# Substitutions in a nanobody against an Ecp2 domain protein

The target was an Ecp2 effector protein domain-containing protein from the fungal subclass Hypocreomycetidae.

Target sequence: MQLSSFTTTLALAATALASPACNKPNPNPNPSPSPNGVSGKDTNGSIFMFGDLGNCRSAFRDHGACGLSTYFKDIDPDKLSLVALPSGIFDPHGQAQNNKLCGKVITMTYNGVSKQAVVADENKSSEQSIDMCLDMWEAFGGRDGDGTLLKGIEWSIAA

The binder was a 126-residue nanobody with this starting sequence: QVQLVESGGGLVQAGGSLRLSCAVSGRTDSLIVLGWFRQAPGKEREFVAGILTDNGFTYVADSAKGRFTISRDNAKNSVYLQMDSLKPEDTALYYCAADLKRRYIGGKGPEGVNYWGQGTQVTVSS

Here is the predicted structure of the unmutated complex.
């Protein structure tokens, strides 16, 4: 007889709260990270590419400012969504693959839904929004083919 | 101000090829996306292909995938659309487009496009 008694509670709760990016949204996101982390609010979210999730992910992974496929080989970008951060958030932390935010997990909250993604790229456009692929877009209530900005994203990146 | 001037349109038989060119001039430093749209008679203007100015990533509409290739020559400030295996359905007025605000110019309509060329006609005979 195994002691399978409710390690389930520990595993599910710890996994959902502590780390894994592909878990269900956390409806009560944590407050600001430690002083070494970064966070913000009232950030716009945008869709980078309609329809073609695979091509969108490849663009971020293989052509993004962080060079994930070259410099961050230990990260499995197929397990988490990928995002581009606006230059106003990205640039203070370094250049290209040497930027300290590259490869880190960002937790994003919009309308009570929390999702995690990996920082892969920099968005230099004047819109200065977090660019996302279709999976993240739809998780926040966006629809394929509808580019209306998501306004009011809260986000944090731990140190 | 940015000016976009297309050339290279014409009449071609189905299965043939054309290369469209777009000369980009003026204040080009702020452009984020360059691309091509087309408009057939009685239809809305639709996205064909786009290229990001910062990293050269290209994307092509499903209707043109595998047949059309977009490219850019930074030294000449030009954008090209190579069109192969042309079909009568490709008959349209083709517009060069540029965007300042967002990193995509795809989707169903031309919203977000800041600059348009005057267009070059492509006619594909059966």
């Amino acid at each position: 007889m195994q002691l399978s008694s409710f390690t389930t509670t520990l595993a599910l709760a710890a996994t959902a709260l502590a780390s894994p990016a592909c878990n269900k949204p956390n409806p009560n996101p944590n407050p600001s990270p430690s002083p070494n982390g970064v966070s913000g609010k009232d950030t716009n979210g945008s869709i980078f590419m309609f329809g073609d999730l695979g091509n969108c992910r490849s663009a971020f992974r293989d052509h993004g400012a962080c060079g994930l496929s070259t410099y961050f080989k230990d990260i499995d970008p197929d397990k988490l969504s990928l995002v581009a951060l606006p230059s106003g958030i990205f640039d203070p932390h370094g250049q290209a693959q040497n930027n300290k935010l590259c490869g880190k997990v960002i937790t994003m909250t919009y309308n009570g839904v929390s999702k995690q993604a990996v920082v892969a790229d920099e968005n230099k456009s004047s819109e200065q929004s977090i660019d996302m692929c279709l999976d993240m877009w739809e998780a926040f209530g966006g629809r394929d083919g509808d580019g209306t900005l998501l306004k009011g994203i809260e986000w944090s990146i731990a140190a | 101000q940015v000016q976009l001037v297309e050339s290279g349109g014409g009449l071609v038989q189905a299965g043939g090829s054309l290369r469209l060119s777009c000369a980009v001039s003026g204040r080009t430093d702020s452009l984020i996306v360059l691309g091509w749209f087309r408009q057939a008679p009685g239809k809305e203007r639709e996205f064909v292909a786009g290229i990001l100015t910062d990293n050269g990533f290209t994307y092509v509409a499903d209707s043109a995938k595998g047949r059309f290739t977009i490219s850019r020559d930074n030294a000449k400030n030009s954008v090209y659309l190579q069109m192969d295996s042309l079909k009568p359905e490709d008959t349209a007025l083709y517009y060069c487009a540029a965007d300042l605000k967002r990193r995509y110019i795809g989707g169903k309509g031309p919203e977000g496009v800041n600059y348009w060329g005057q267009g070059t006609q492509v006619t594909v005979s059966s």

The site on the target combined a hydrophobic loop (Phe48, Met49 and Phe50), a helix bearing Ala59 and His63, and an acidic, polar stretch from Asp121 to Asp131. The nanobody approached it mainly through its second and third complementarity-determining regions, CDR2 and CDR3. Numbering is sequential along each chain and follows no antibody scheme.

All structures and binding effects described here were computed rather than observed. Each step made one substitution in the baseline, the best design up to that point.

## Step 1: R103T

With R103T, the complex was predicted to form less readily. In CDR3, Arg103 had formed salt bridges with the target's Asp121 and Asp131, hydrogen-bonded to the Glu122 backbone, and rested against Phe48 and Asn123. The variant could not be placed reliably, but short, neutral threonine was unlikely to replace those interactions. Arg103 was kept.

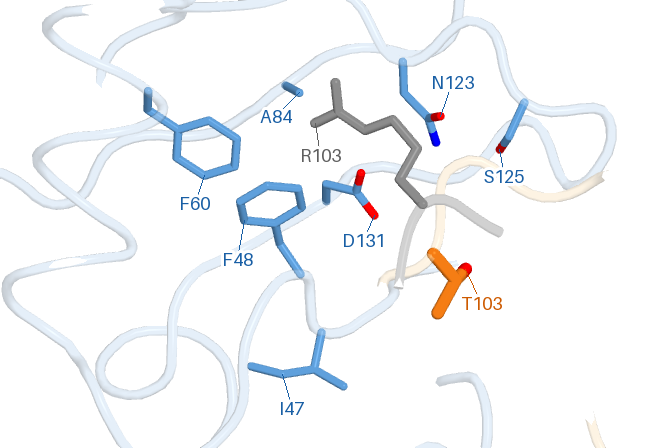
R103T overlaid on the earlier pose, with the old side chain gray, the new one orange, and target residues including Phe48, Asn123 and Asp131 blue. Here and below, any dashes link polar atoms that lie close in one sampled model; only those that persist from model to model count as bonds in the text.

## Step 2: L52N

Compared with the baseline, L52N gave much weaker predicted binding. Leu52 in CDR2 had lain against the target's Phe48, and no dependable pose emerged without it. A polar amide was probably a poor partner for that aromatic ring, and leucine stayed.

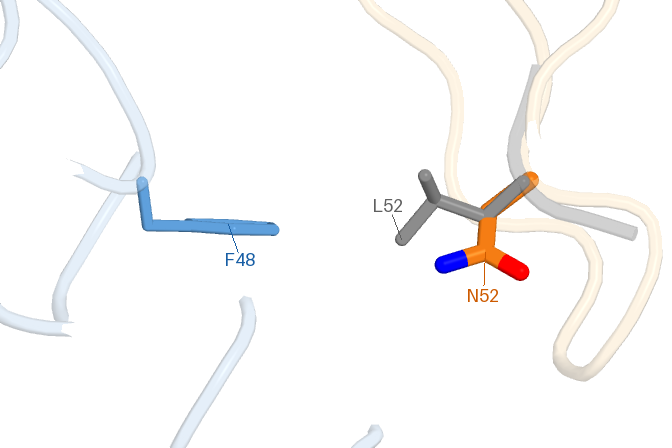
L52N overlaid on the earlier pose, beside target Phe48.

## Step 3: N55V

N55V made the modelled nanobody bind far worse. The binder's Asn55, in CDR2, had hydrogen-bonded to the backbone of target His63. Valine's side chain cannot make such a bond, which may explain both the loss and the variant's uncertain placement. The baseline was unchanged.

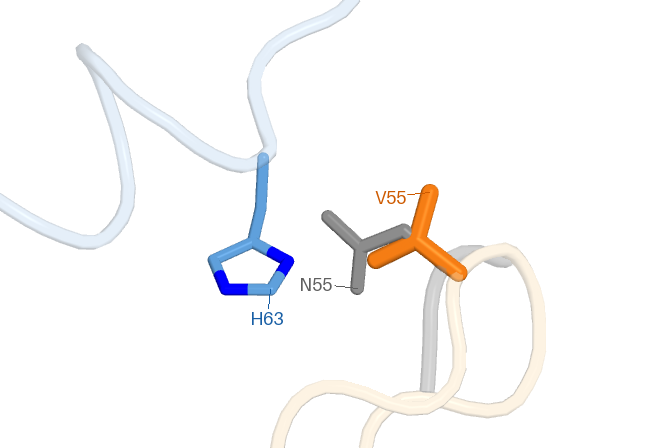
N55V overlaid on the earlier pose, beside target His63.

## Step 4: Y59L

Against the baseline, Y59L was predicted to yield a far better binder. Tyr59 in CDR2 had contacted the target's Met49, whereas leucine met both Met49 and the target's helical Asn55. In CDR3, the Lys101 backbone gained a hydrogen bond to target Ser126, and Ile105 settled against Phe48. The smaller hydrophobic side chain may have let the whole binder seat more closely. This variant became the baseline.

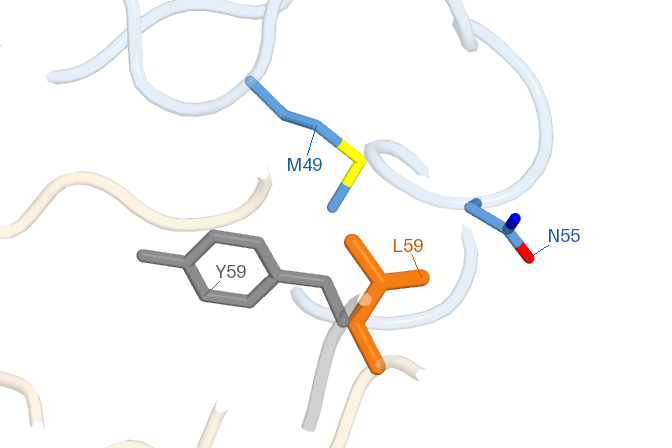
Y59L with target Met49 and Asn55.

## Step 5: R102T

The R102T variant was expected to be much the weaker binder. Arg102 in CDR3 had hydrogen-bonded to the backbone of target Gly147. Threonine was presumably too short to reach that loop, although its pose was too uncertain to confirm this. Arginine was retained.

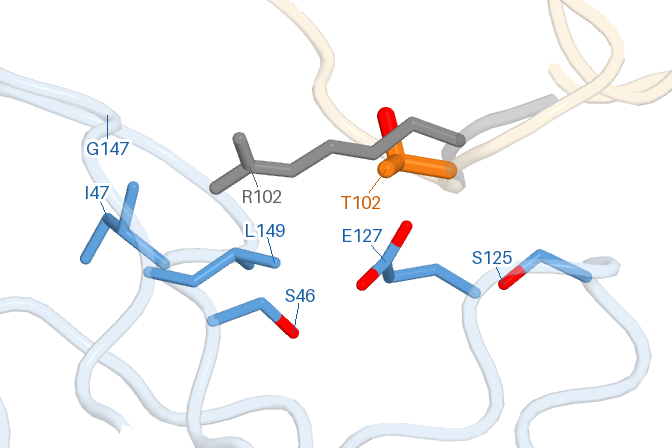
R102T with target residues including Glu127, Gly147 and Leu149.

## Step 6: F57N

After F57N, the complex was predicted to form far less readily. Phe57 in CDR2 had touched the target's Met49, Ala59 and His63, spanning loop and helix. The variant had no trustworthy pose, plausibly because small, polar asparagine could not cover this surface. It was discarded.

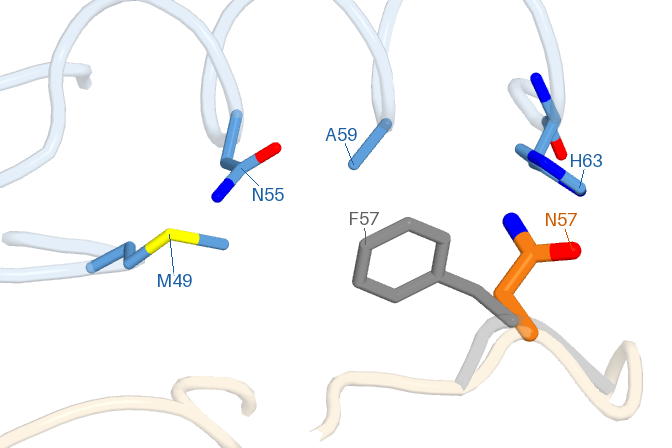
F57N overlaid on the earlier pose, with target Met49, Asn55, Ala59 and His63.

## Step 7: K101S

Relative to the baseline, computed binding with K101S was far weaker. Lys101 in CDR3 had used its backbone to hydrogen-bond with the target's Ser125, Ser126 and Glu127. Serine has the same backbone groups, so these contacts did not explain the loss, and the variant's placement was unresolved. Lysine stayed.

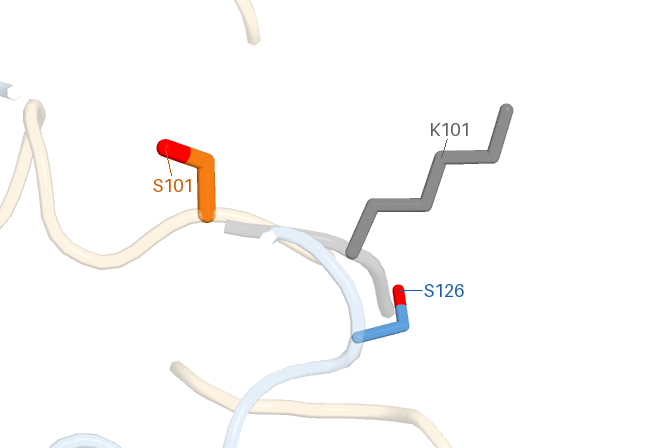
K101S overlaid on the earlier pose, beside target Ser126.

## Step 8: I105T

I105T was predicted to make the nanobody bind much worse. Ile105 in CDR3 had engaged target Phe48 through both packing and a backbone-to-backbone hydrogen bond, while threonine only grazed Phe50. The binder shifted, bringing its Arg102 against Phe48 and breaking the bonds from its Lys101 backbone to target Ser125, Ser126 and Glu127. Isoleucine's hydrophobic bulk seemed to hold CDR3 in register, and it was kept.

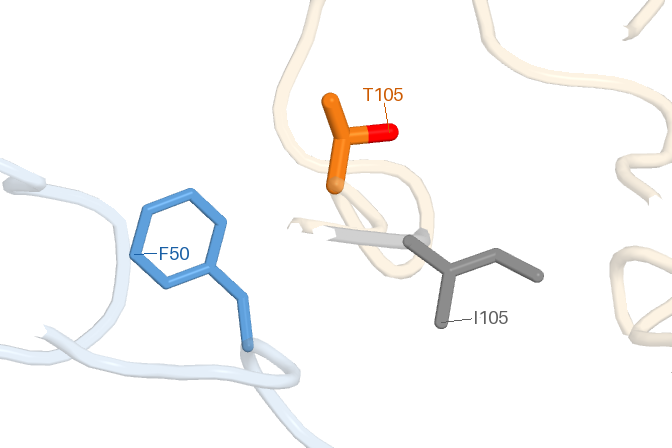
I105T beside target Phe50, with the old binder overlaid on the new pose.

## Step 9: R103K

R103K left the nanobody a far poorer predicted binder than the baseline, with no reliable pose. Lysine preserved the positive charge, so charge alone appeared insufficient. Arginine's broad, flat guanidinium group was probably better able to engage target Asp121 and Asp131 together. Arg103 remained.

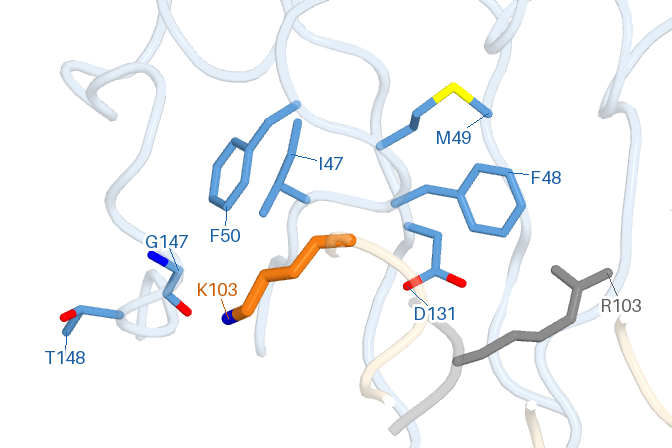
R103K overlaid on the earlier pose, with target residues including Phe48, Phe50 and Asp131.

## Step 10: R103L

Versus the baseline, R103L was modelled as by far the weaker binder, and it too lacked a convincing pose. Leucine offered a hydrophobic surface for target Phe48 but nothing for the two aspartates. The three rejected replacements together suggested that this position needed arginine's combination of reach, charge and hydrogen-bond geometry.

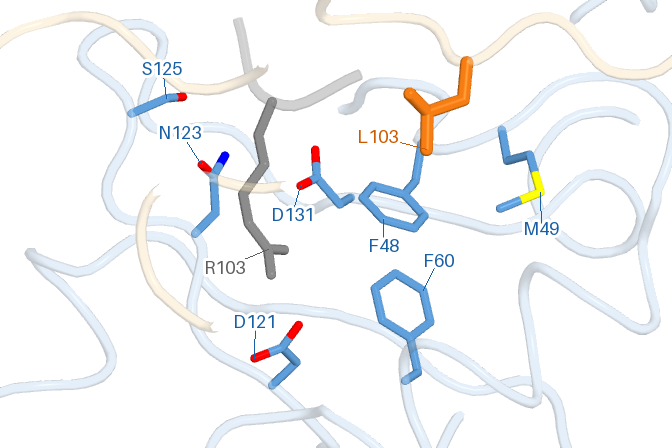
R103L overlaid on the earlier pose, with target residues including Phe48, Asp121 and Asp131.

## Step 11: L100V

With L100V, the complex was predicted to form more readily. Both leucine and valine at this CDR3 position only brushed target Ser126, so direct contacts did not account for the gain. An effect of the β-branched valine on loop shape was one possibility. L100V joined Y59L in the baseline.

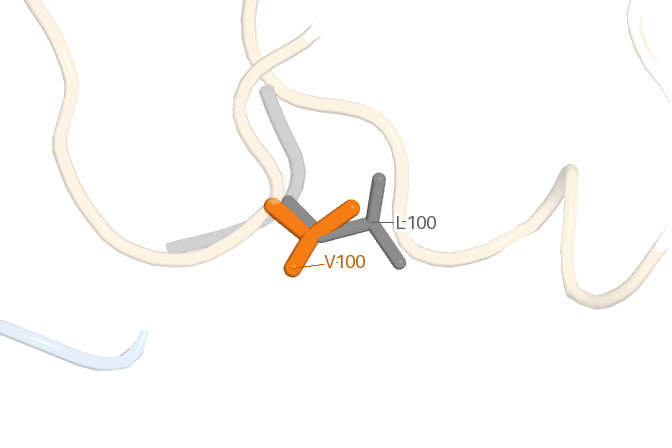
L100V, with no target residue close enough to be drawn.

## Step 12: Y104R

Set against the new baseline, Y104R gave stronger predicted binding. Tyr104 in CDR3 had rested on the target's Phe48 and Phe50. Arginine kept both contacts and added Ile47, while the binder's Lys108 gained a salt bridge to target Asp144. Arginine can lie along hydrophobic groups and interact favorably with aromatic rings, which may have suited this patch. The substitution was carried forward.

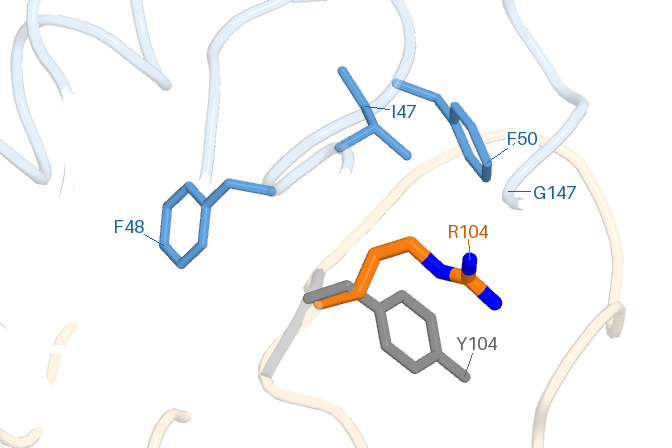
Y104R with target Ile47, Phe48, Phe50 and Gly147.

## Step 13: F57L

F57L made the modelled nanobody bind far worse and left its position on the target in doubt. Unlike the earlier asparagine, leucine was hydrophobic, yet it also fell short. Spanning target Met49, Ala59 and His63 therefore seemed to require the size or flatness of the ring. Phe57 was kept.

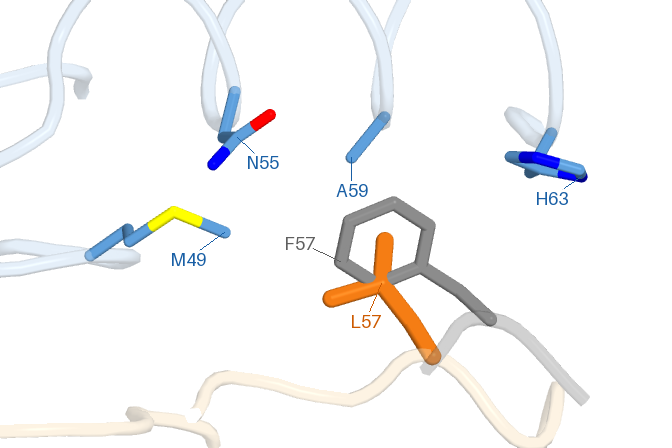
F57L with target Met49, Asn55, Ala59 and His63.

## Step 14: R102N

Against the baseline, R102N was predicted to produce a much poorer binder. Arg102 had bonded to the target's Gly147 backbone and leaned on Leu149, whereas asparagine lay against Glu127 instead. As with threonine, a shorter side chain apparently could not reach the Gly147 loop. The variant was dropped.

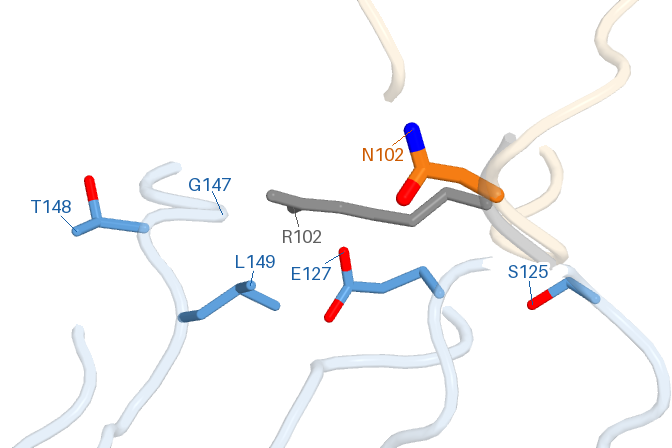
R102N with target residues including Glu127, Gly147 and Leu149.

## Step 15: R104S

The R104S variant was expected to bind much more weakly than the baseline. Serine hydrogen-bonded to the backbone of target Ile47, and the binder's Ile105 gained contact with Met49, but arginine's packing against Ile47, Phe48 and Phe50 was lost. Since tyrosine had also covered both rings, a large side chain appeared more valuable here than one hydrogen bond. Arg104 stayed.

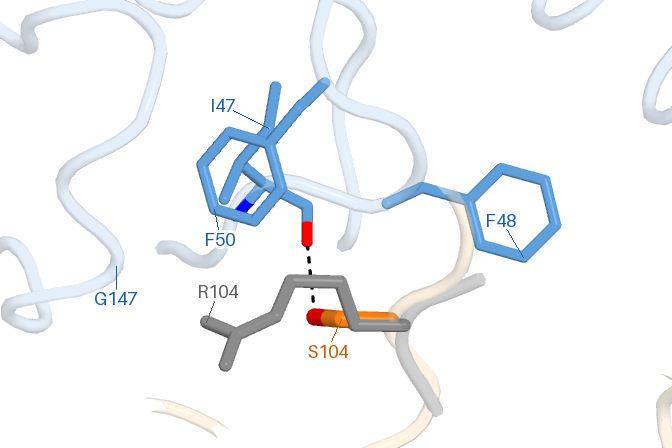
R104S with target Ile47, Phe48, Phe50 and Gly147.

## Step 16: D54Y

Following D54Y, the complex was predicted to form far less readily. Asp54 in CDR2 had made only marginal contact with target Glu122, and the variant could not be positioned with confidence, so the contacts gave no explanation. Tyrosine may have crowded the interface or altered the loop. Aspartate was retained.

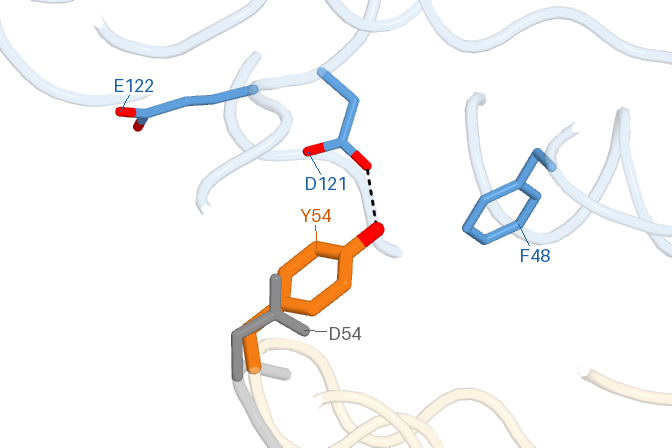
D54Y overlaid on the earlier pose, with target Phe48, Asp121 and Glu122.

## Step 17: L59S

Compared with the baseline, L59S gave weaker computed binding. Leu59 had fitted against the target's Met49 and Asn55, while serine lost the former and scarcely reached the latter. A salt bridge formed between the binder's framework Lys65 and target Asp52, but apparently did not repay the lost packing. Leucine was kept.

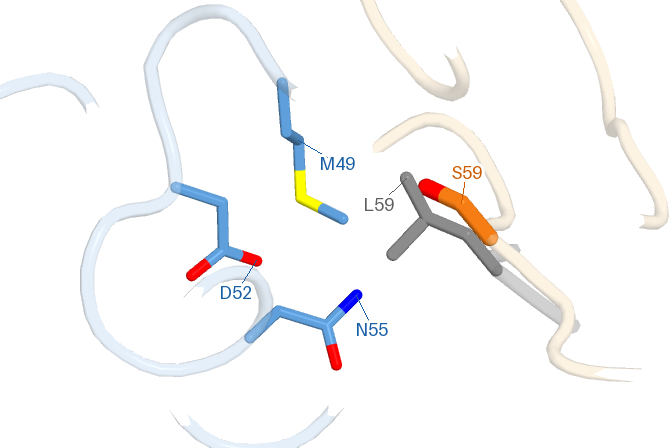
L59S with target Met49, Asp52 and Asn55.

## The resulting design

The best design carried Y59L, L100V and Y104R. It was predicted to bind far better than the starting nanobody, and its interface was modelled with confidence.

Final sequence: QVQLVESGGGLVQAGGSLRLSCAVSGRTDSLIVLGWFRQAPGKEREFVAGILTDNGFTLVADSAKGRFTISRDNAKNSVYLQMDSLKPEDTALYYCAADVKRRRIGGKGPEGVNYWGQGTQVTVSS

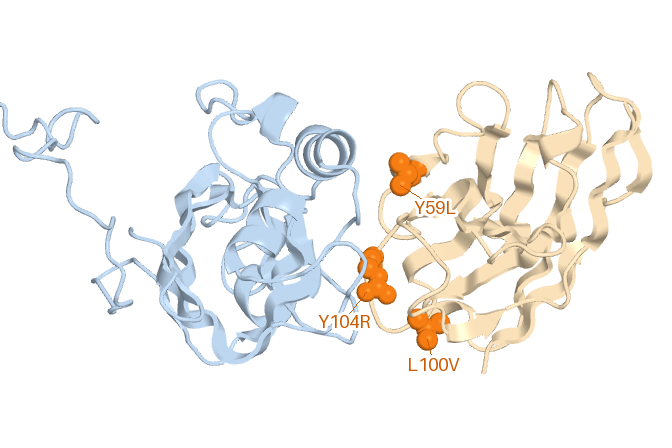
The final complex, with the target pale blue, the binder pale orange, and the side chains changed by Y59L, L100V and Y104R as orange spheres.

## What this target wants from a binder

The predictions favored broad coverage of the target's hydrophobic segment from Ile47 to Phe50. On the binder, this meant aliphatic side chains at 52 and 105, phenylalanine at 57, leucine rather than tyrosine or serine at 59, and a large residue at 104, where arginine did best.

Around that core, they favored specific polar anchors: Arg103 for the target's Asp121 and Asp131, Arg102 for its Gly147 backbone, and the binder's Asn55 for its His63 backbone. The binder's Asp54, Val100 and Lys101 were also preferred, for reasons the contacts left open.

The predictions disfavored small polar residues at the packing positions, shorter replacements for the interface arginines, and bulky tyrosine at 54. Even the conservative R103K and F57L were predicted to be very costly, suggesting that shape mattered at this site alongside charge and hydrophobicity.